The target is a pectate lyase-like protein from Streptomycetaceae, folded as a parallel beta helix. The site of interest lies almost entirely on its loops, where exposed leucines sit among polar and charged residues.

Target sequence: MTVDSNWSYGNGNGFTLGGGNGRAAVAHLVVNNAAWDNSGLGFNDEGNPGALRLTGNSAFRNLLSGFYLPDAAAVLTANAALDNGRDVQRGANSRSSGNSWDGKPVDLFQGTEPSAAEGPRPADGGLPRSAFLLPRTAAGATMTEQHPG

The starting design is a minibinder of 69 residues: MVEFIRNLDDGIVLIRFDGQEVIVDVNDDHLDIELEDGKKYTVKVDTKSREFINNPVKIMAEILAKIIQ

The two are predicted to dock like this:
Amino acid sequence: MTVDSNWSYGNGNGFTLGGGNGRAAVAHLVVNNAAWDNSGLGFNDEGNPGALRLTGNSAFRNLLSGFYLPDAAAVLTANAALDNGRDVQRGANSRSSGNSWDGKPVDLFQGTEPSAAEGPRPADGGLPRSAFLLPRTAAGATMTEQHPG
Amino acid sequence: MVEFIRNLDDGIVLIRFDGQEVIVDVNDDHLDIELEDGKKYTVKVDTKSREFINNPVKIMAEILAKIIQ
């Protein structure tokens, strides 16, 4: 399954990337998503041992963990995590490159004030343009960027 | 009643409960809790369980209510 350009805030867990019934291995492609201010996890493999490919996602201020992928054969590329209870927890079979946690600490986002992103949707259904979680590096989602086409 | 304020370190969060700031260190099989007065508690909790992951605020609030009463 593909999860692309979505967001989740103020929930229990942001994104659940499980396999449904049982522990069936299910592949998911997870690109350009943001999870913030959730009371549990940002991104949760939910016991799925499958191939999860997470690229360009952002997890911010999730109480437990930003990326919680202990069971998945996850490939994590260019994701950003900041101020979560734990930014990333991943299993031994996962691979990680170009993520915010792979290098030295840098200033990840232009802004962290969510008010412009947490309101009524504009007519196009997207997030309003703002500095909120707008990446300063190649890591993270570009959800609050205006889309020129 | 539990409000997340900010992360303090890997797995260590600052929350507010009933007007009091509380430090909670979330481990796999327990919570280490420090209250504003410096009192410390260790409470056995399976934090990897489905119940905890889906209800962390509720479970923390129940634990803190018992400790603080």

However plausible they seem, all structures and binding effects here are computed, not measured.

At the start, the binder's first strand lays Phe4 against target Arg61, Asn62 and Leu63. Binder Asn7, Asp10, Gly11 and Val26 meet the target loop running from Asp83 to Arg86. From the binder's helices, Phe52 and Pro56 rest on target Leu64, and Ile53 on target Leu41 and Tyr68.

## Trial 1: I53L

Could you tell me whether I53L improves the starting design's affinity for the target?

Prediction: Yes, affinity improves. In the binder's first helix, Leu53 keeps the contacts that isoleucine makes with target Leu41 and Tyr68, and its backbone adds a hydrogen bond to target Asn13. Moving the side chain's branch away from the backbone may let the helix settle more comfortably. This variant becomes the current lead.

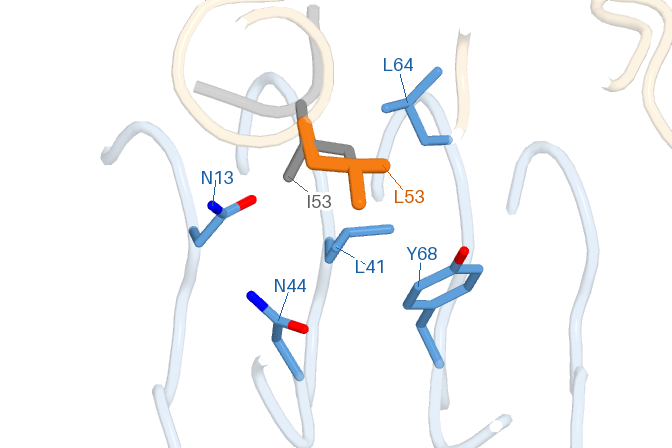
I53L with target Asn13, Leu41 and Tyr68; close-ups show the old side chain in gray, the new in orange and target residues in blue. Throughout, dashed lines are the polar contacts of just the one model drawn; the text follows the consensus of the predictions, so the two can differ.

## Trial 2: R50Q, L53P, N54E

What verdict describes the binding consequence of R50Q, L53P and N54E together?

Prediction: Decline, and a large one. In the current lead's first helix, Arg50 grazes target Glu46, Leu53 covers target Leu41 and Tyr68, and Asn54 hydrogen-bonds to target Asn13. The variant cannot be placed reliably on the target. Proline may distort the helix, though its effect is not isolated.

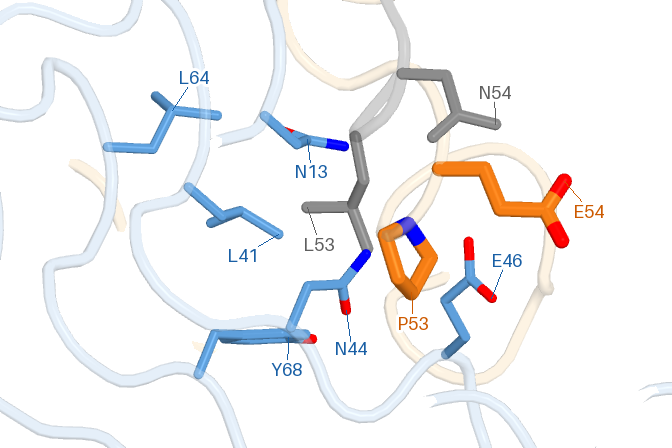
L53P and N54E with target Asn13, Leu41, Glu46 and Tyr68.

## Trial 3: N7S, G11D, R50E

True or false: would N7S, G11D and R50E boost affinity?

Prediction: False; affinity goes down sharply, and no dependable complex emerges. In the current lead, Asn7 hydrogen-bonds to the backbone of target Asn84 and Gly85, and binder Gly11 also bonds to that glycine. Serine may be too short, aspartate may strain the binder's loop, and binder Glu50 may repel target Glu46.

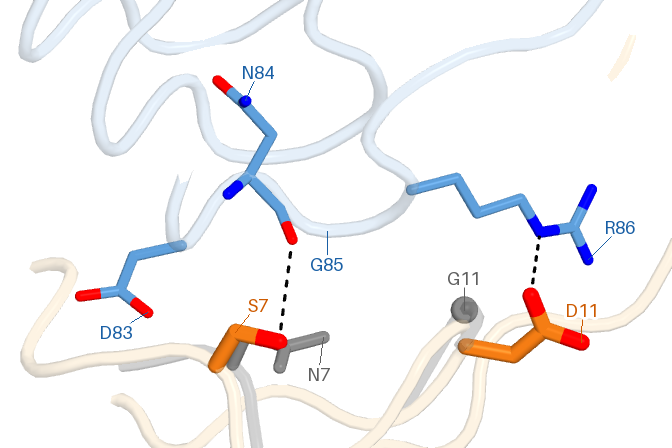
N7S and G11D with target Asp83, Asn84, Gly85 and Arg86.

## Trial 4: P56V

Does P56V render the binder less effective at binding?

Prediction: Yes, far less effective. Pro56, in the binder's second helix, sits against target Leu64, whereas the valine variant has no clear binding position. Both residues are nonpolar, so proline's ring shape or its restraint on the backbone probably matters.

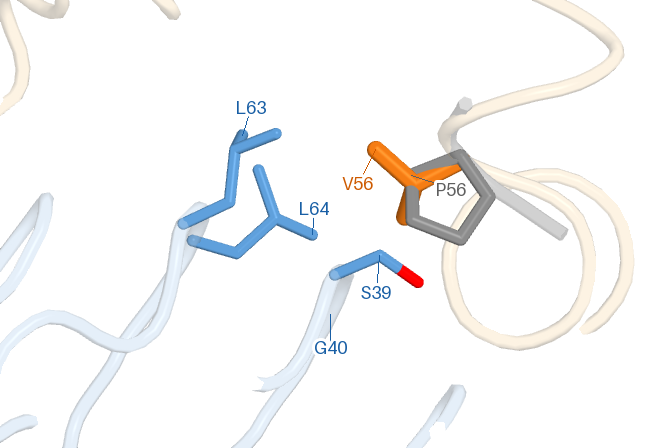
P56V with target Ser39, Gly40, Leu63 and Leu64.

## Trial 5: F4Y, D10Q, L53E

Where does the variant with F4Y, D10Q and L53E land relative to the current lead?

Prediction: Far below it, with no trustworthy bound structure. The substitutions add a hydroxyl to binder Phe4, remove the charge that pairs binder Asp10 with target Arg86, and put a carboxylate where binder Leu53 meets target Leu41 and Tyr68. Any of them could contribute.

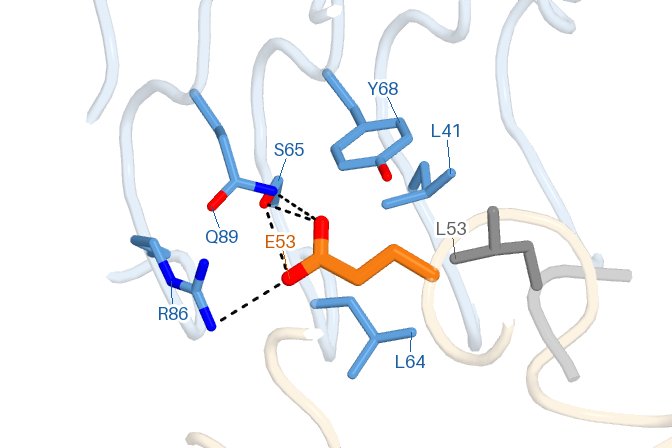
L53E with target Leu41, Leu64 and Tyr68.

## Trial 6: G11N

Which tag suits G11N: better, worse or tie?

Prediction: Worse, by a wide margin. The binder's loop residue Gly11 forms a backbone-to-backbone hydrogen bond with target Gly85, and with asparagine the whole arrangement becomes uncertain. This close approach may need glycine's small size or flexibility, which would also fit the loss in the G11D combination.

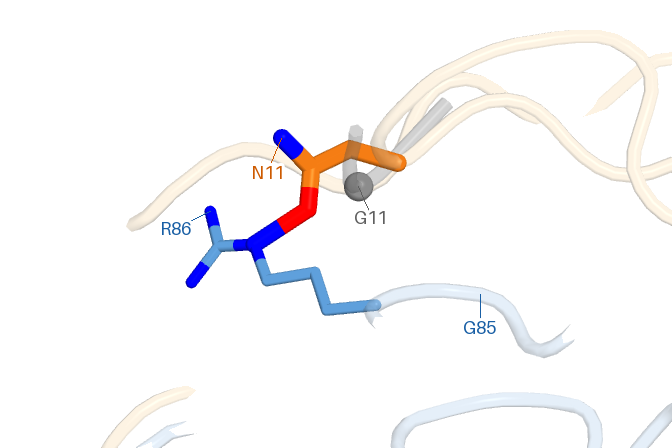
G11N with target Gly85 and Arg86.

## Trial 7: N7P

Would you say that N7P improves affinity?

Prediction: Yes, affinity improves. On the binder's first strand, Asn7 touches target Asn84 and hydrogen-bonds to the target backbone. Proline gives up those bonds and lies against target Asp83 and Asn84. A rigid ring may fit this surface at less cost than a flexible amide that must shed water. The current lead now carries I53L and N7P.

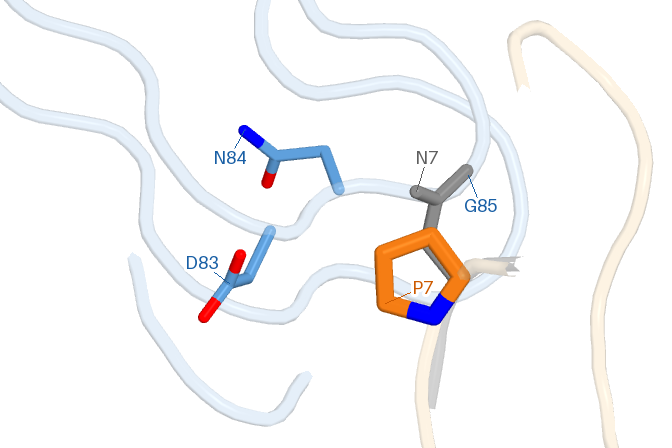
N7P with target Asp83, Asn84 and Gly85.

## Trial 8: F4V, D10T, F52Y

What do F4V, D10T and F52Y mean for binding?

Prediction: Decline, a steep one that leaves no credible complex. Valine has less reach than binder Phe4 toward target Arg61 through Leu63, and threonine cannot keep the salt bridge to target Arg86. Tyrosine adds polarity where binder Phe52 meets target Leu64. Their separate effects are unknown.

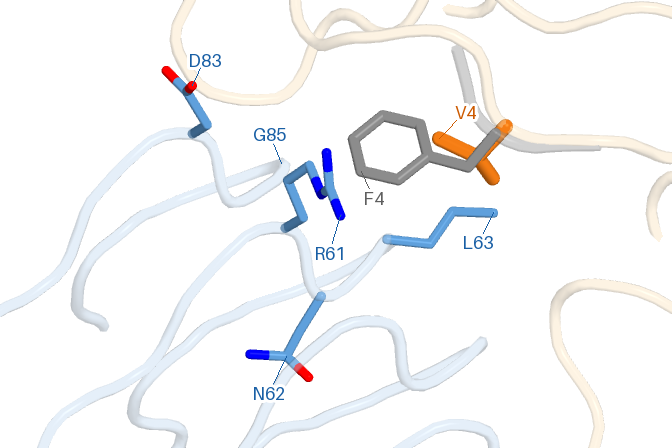
F4V, overlaid on the earlier design's pose, with target Arg61, Asn62 and Leu63.

## Trial 9: F4H

Is it true or false that F4H boosts affinity?

Prediction: False; affinity goes far down. Binder Phe4 spreads across target Arg61, Asn62 and Leu63, but the histidine variant finds no convincing fit. A smaller, more polar ring seems a poor match for the nonpolar parts of those residues.

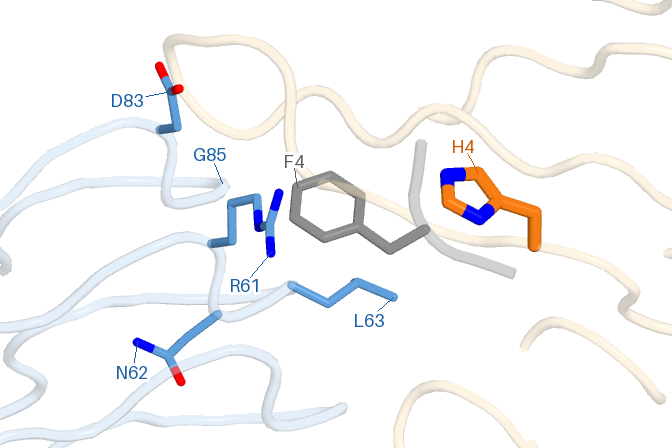
F4H, overlaid on the earlier design's pose, with target Arg61, Asn62 and Leu63.

## Trial 10: M60Y

Does M60Y make the binder less effective?

Prediction: Yes, much less effective. Met60, in the binder's second helix, only brushes target Leu63 and Leu64, yet tyrosine leaves the binding mode unresolved. Such light contacts do not explain the loss. Perhaps the rigid ring crowds the interface or the binder's own core.

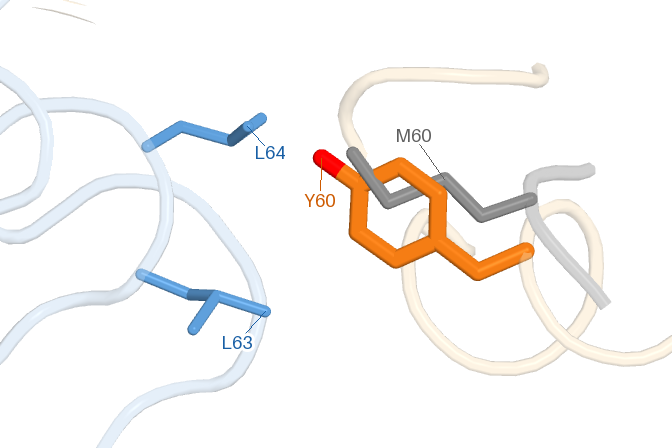
M60Y with target Leu63 and Leu64.

## Trial 11: V26D

Where does V26D stand against the current lead?

Prediction: Far below it. Val26, on the binder's third strand, hydrogen-bonds through its backbone to target Arg86. Aspartate might look like a natural partner for arginine, but it yields no reliable placement. The cost of partly burying a charge, or aspartate's poor fit to strands, may outweigh any attraction.

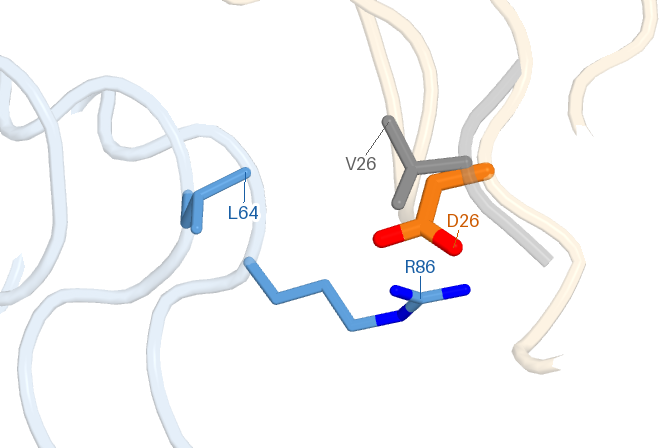
V26D, overlaid on the earlier design's pose, with target Leu64 and Arg86.

## Trial 12: F4I, D9G, V26I

Better, worse or tie: how would you tag F4I with D9G and V26I?

Prediction: Worse, and greatly so. Binder Ile4 keeps none of phenylalanine's steady contacts. Binder Gly9 skims target Asn84 and Gly85, where aspartate skims only the latter. Binder Ile26 loses the backbone bond to target Arg86 and just grazes it and target Leu64.

The changes spread. Binder Pro7 trades target Asp83 for Leu63, which binder Val13 also picks up. Binder Asp10 loses its packing and salt bridge with target Arg86 and gains a backbone bond to target Gly85. This suggests a shifted binder whose new contacts fail to compensate.

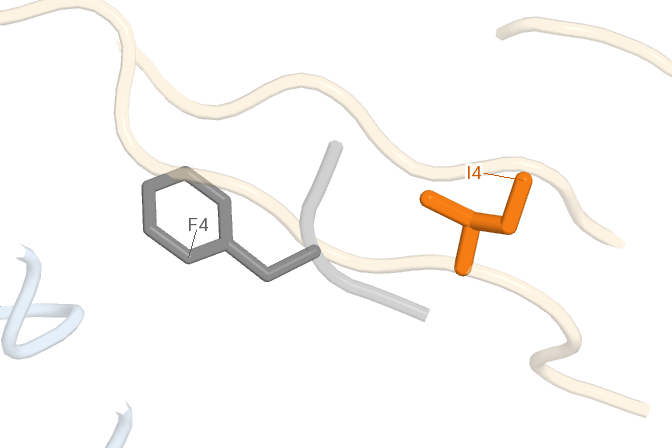
F4I, with the old binder overlaid on the new pose and no target residue near enough to draw.

## Trial 13: L53S

Can you tell whether L53S improves affinity?

Prediction: No, affinity drops heavily. Binder Leu53 presses against target Leu41 and Tyr68, and with serine no well-defined complex appears. A small polar group probably cannot cover this hydrophobic patch as leucine or isoleucine does.

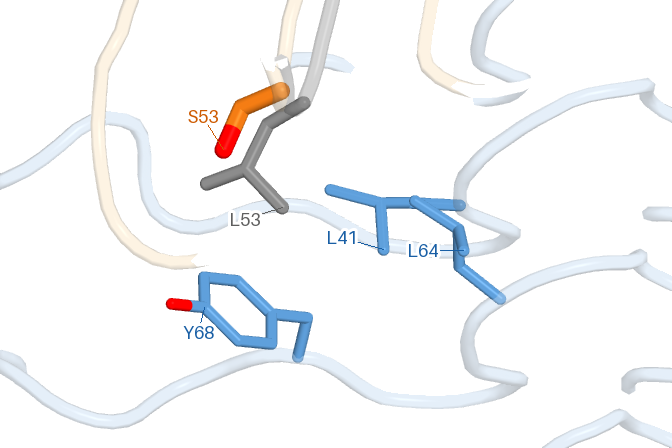
L53S, overlaid on the earlier design's pose, with target Leu41, Leu64 and Tyr68.

## Trial 14: F4L, D10T, F52N

Which verdict sums up the effect of F4L, D10T and F52N?

Prediction: Decline, severe enough to leave the binder's position in doubt. The binder loses the Phe4 ring beside target Leu63, the Phe52 ring on target Leu64 and the charge facing target Arg86. Reduced nonpolar coverage is a plausible cause, but no substitution can be singled out.

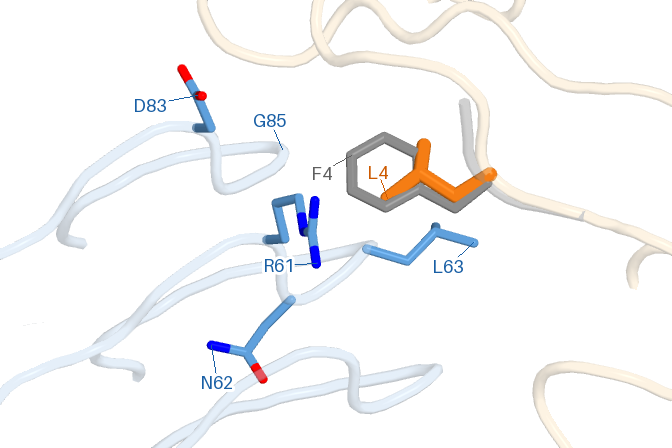
F4L, overlaid on the earlier design's pose, with target Arg61, Asn62 and Leu63.

## Trial 15: P7H, V26E, N54H

True or false: do P7H, V26E and N54H raise affinity?

Prediction: False; affinity falls a long way. In the current lead, these positions meet target Asp83 and Asn84, Arg86, and Asn13, respectively. The variant's contacts cannot be assigned with confidence. The histidines may fit poorly, and binder Glu26 may share aspartate's difficulty at that position.

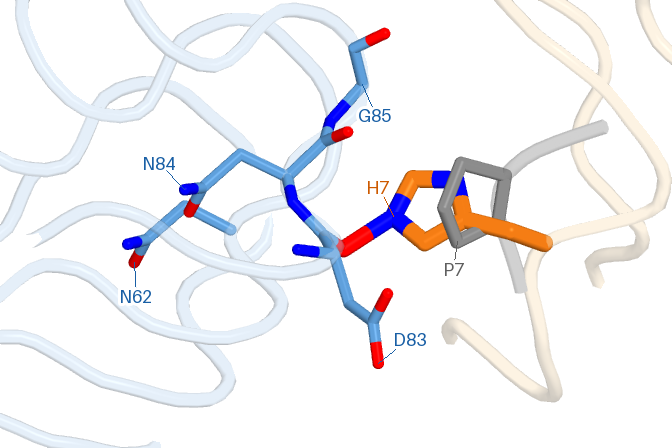
P7H with target Asn62, Asp83, Asn84 and Gly85.

## Trial 16: F4Y

Is the binder less effective with F4Y alone?

Prediction: Yes, far less effective. One added hydroxyl on the ring facing target Arg61, Asn62 and Leu63 leaves no dependable fit, perhaps because it lacks room or a hydrogen-bond partner. This substitution could thus have sufficed for the loss in trial 5.

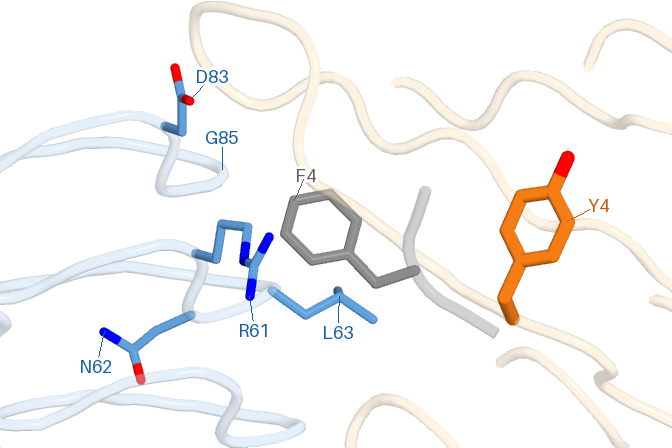
F4Y, overlaid on the earlier design's pose, with target Arg61, Asn62 and Leu63.

## Trial 17: F4M

Where does F4M land relative to the current lead?

Prediction: Far below it. Methionine is hydrophobic, but no convincing interface replaces that of binder Phe4 with target Arg61 through Leu63. Together with the histidine and tyrosine results, this suggests a need for a flat, wholly nonpolar ring.

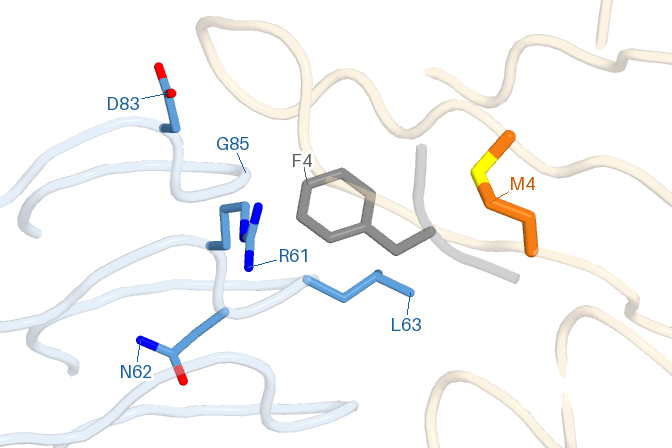
F4M, overlaid on the earlier design's pose, with target Arg61, Asn62 and Leu63.

## Trial 18: P7Q

Should P7Q be tagged better, worse or tie?

Prediction: Worse. Binder Gln7 keeps proline's contacts with target Asp83 and Asn84 and adds hydrogen bonds to the backbone of target Asn84 and Gly85. Binder Met60 also settles against target Leu63. These gains do not explain the decline; as with asparagine, proline's rigidity may be worth more than an amide's bonds.

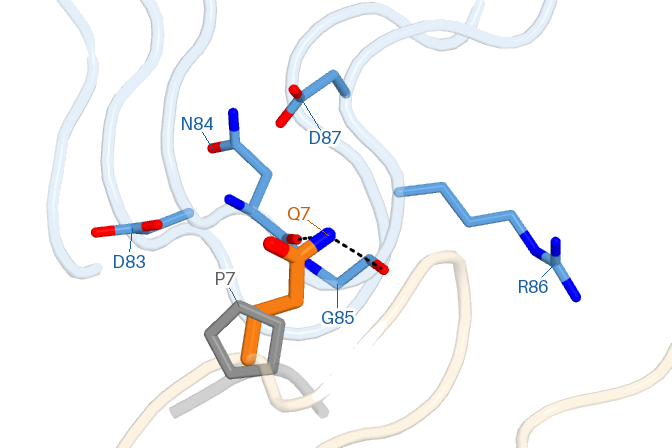
P7Q with target Asp83, Asn84 and Gly85.

## Trial 19: D10N, V26Y, V57T

Could you tell me whether D10N, V26Y and V57T improve affinity?

Prediction: Yes, affinity improves. Binder Tyr26 retains the backbone bond to target Arg86 and now lies against both that arginine and target Leu64. Binder Asn10 gives up the salt bridge but stays against target Arg86. In the binder's second helix, Thr57, like valine, scarcely reaches target Ser39 and Leu63, while binder Pro56 gains contact with target Gly40. Tyrosine's broad ring may offset the lost charge pair, though no variant isolates it. All three substitutions are carried forward.

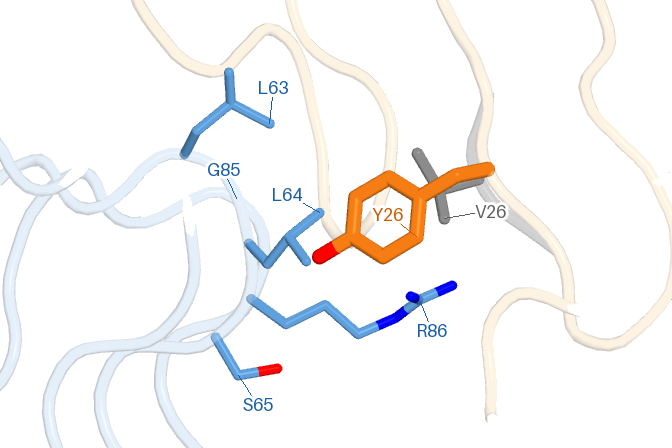
V26Y with target Leu64 and Arg86.

The best design overall combines N7P, D10N, V26Y, I53L and V57T. It is predicted to bind far better than the start, with a confidently modelled interface.

Final sequence: MVEFIRPLDNGIVLIRFDGQEVIVDYNDDHLDIELEDGKKYTVKVDTKSREFLNNPTKIMAEILAKIIQ

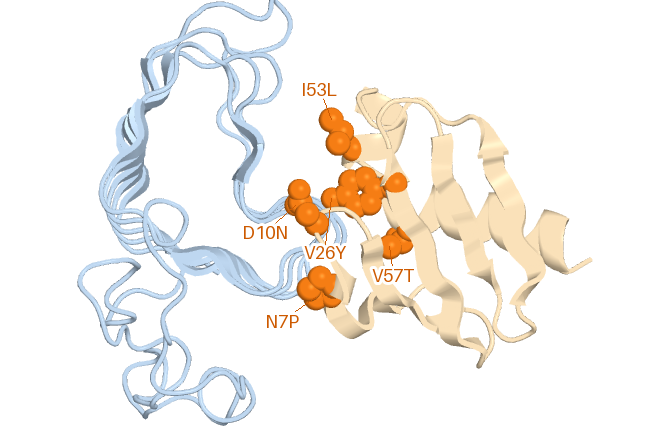
The final complex, with the target in pale blue, the binder in pale orange and side chains that differ from the start as orange spheres.

For this target, the predictions favor closely fitted nonpolar side chains over its exposed leucines. That means binder Phe4 on target Arg61 through Leu63, binder Phe52 and Pro56 on target Leu64, and binder Leu53 on target Leu41 and Tyr68. Along the target loop from Asp83 to Arg86, they favor a binder with rigid Pro7, Gly11 for backbone pairing, and Tyr26 and Asn10, both tested only as a set with Thr57. Binder Arg50 and Asn54 supply polar links to target Glu46 and Asn13, though neither is varied alone.

The predictions argue against replacing binder Phe4, Gly11 or Pro56, even with seemingly mild alternatives. They also disfavor aspartate at binder position 26, a small polar residue at 53 and a bulky ring at 60. At position 7, extra hydrogen bonds appear to be a poor trade for proline.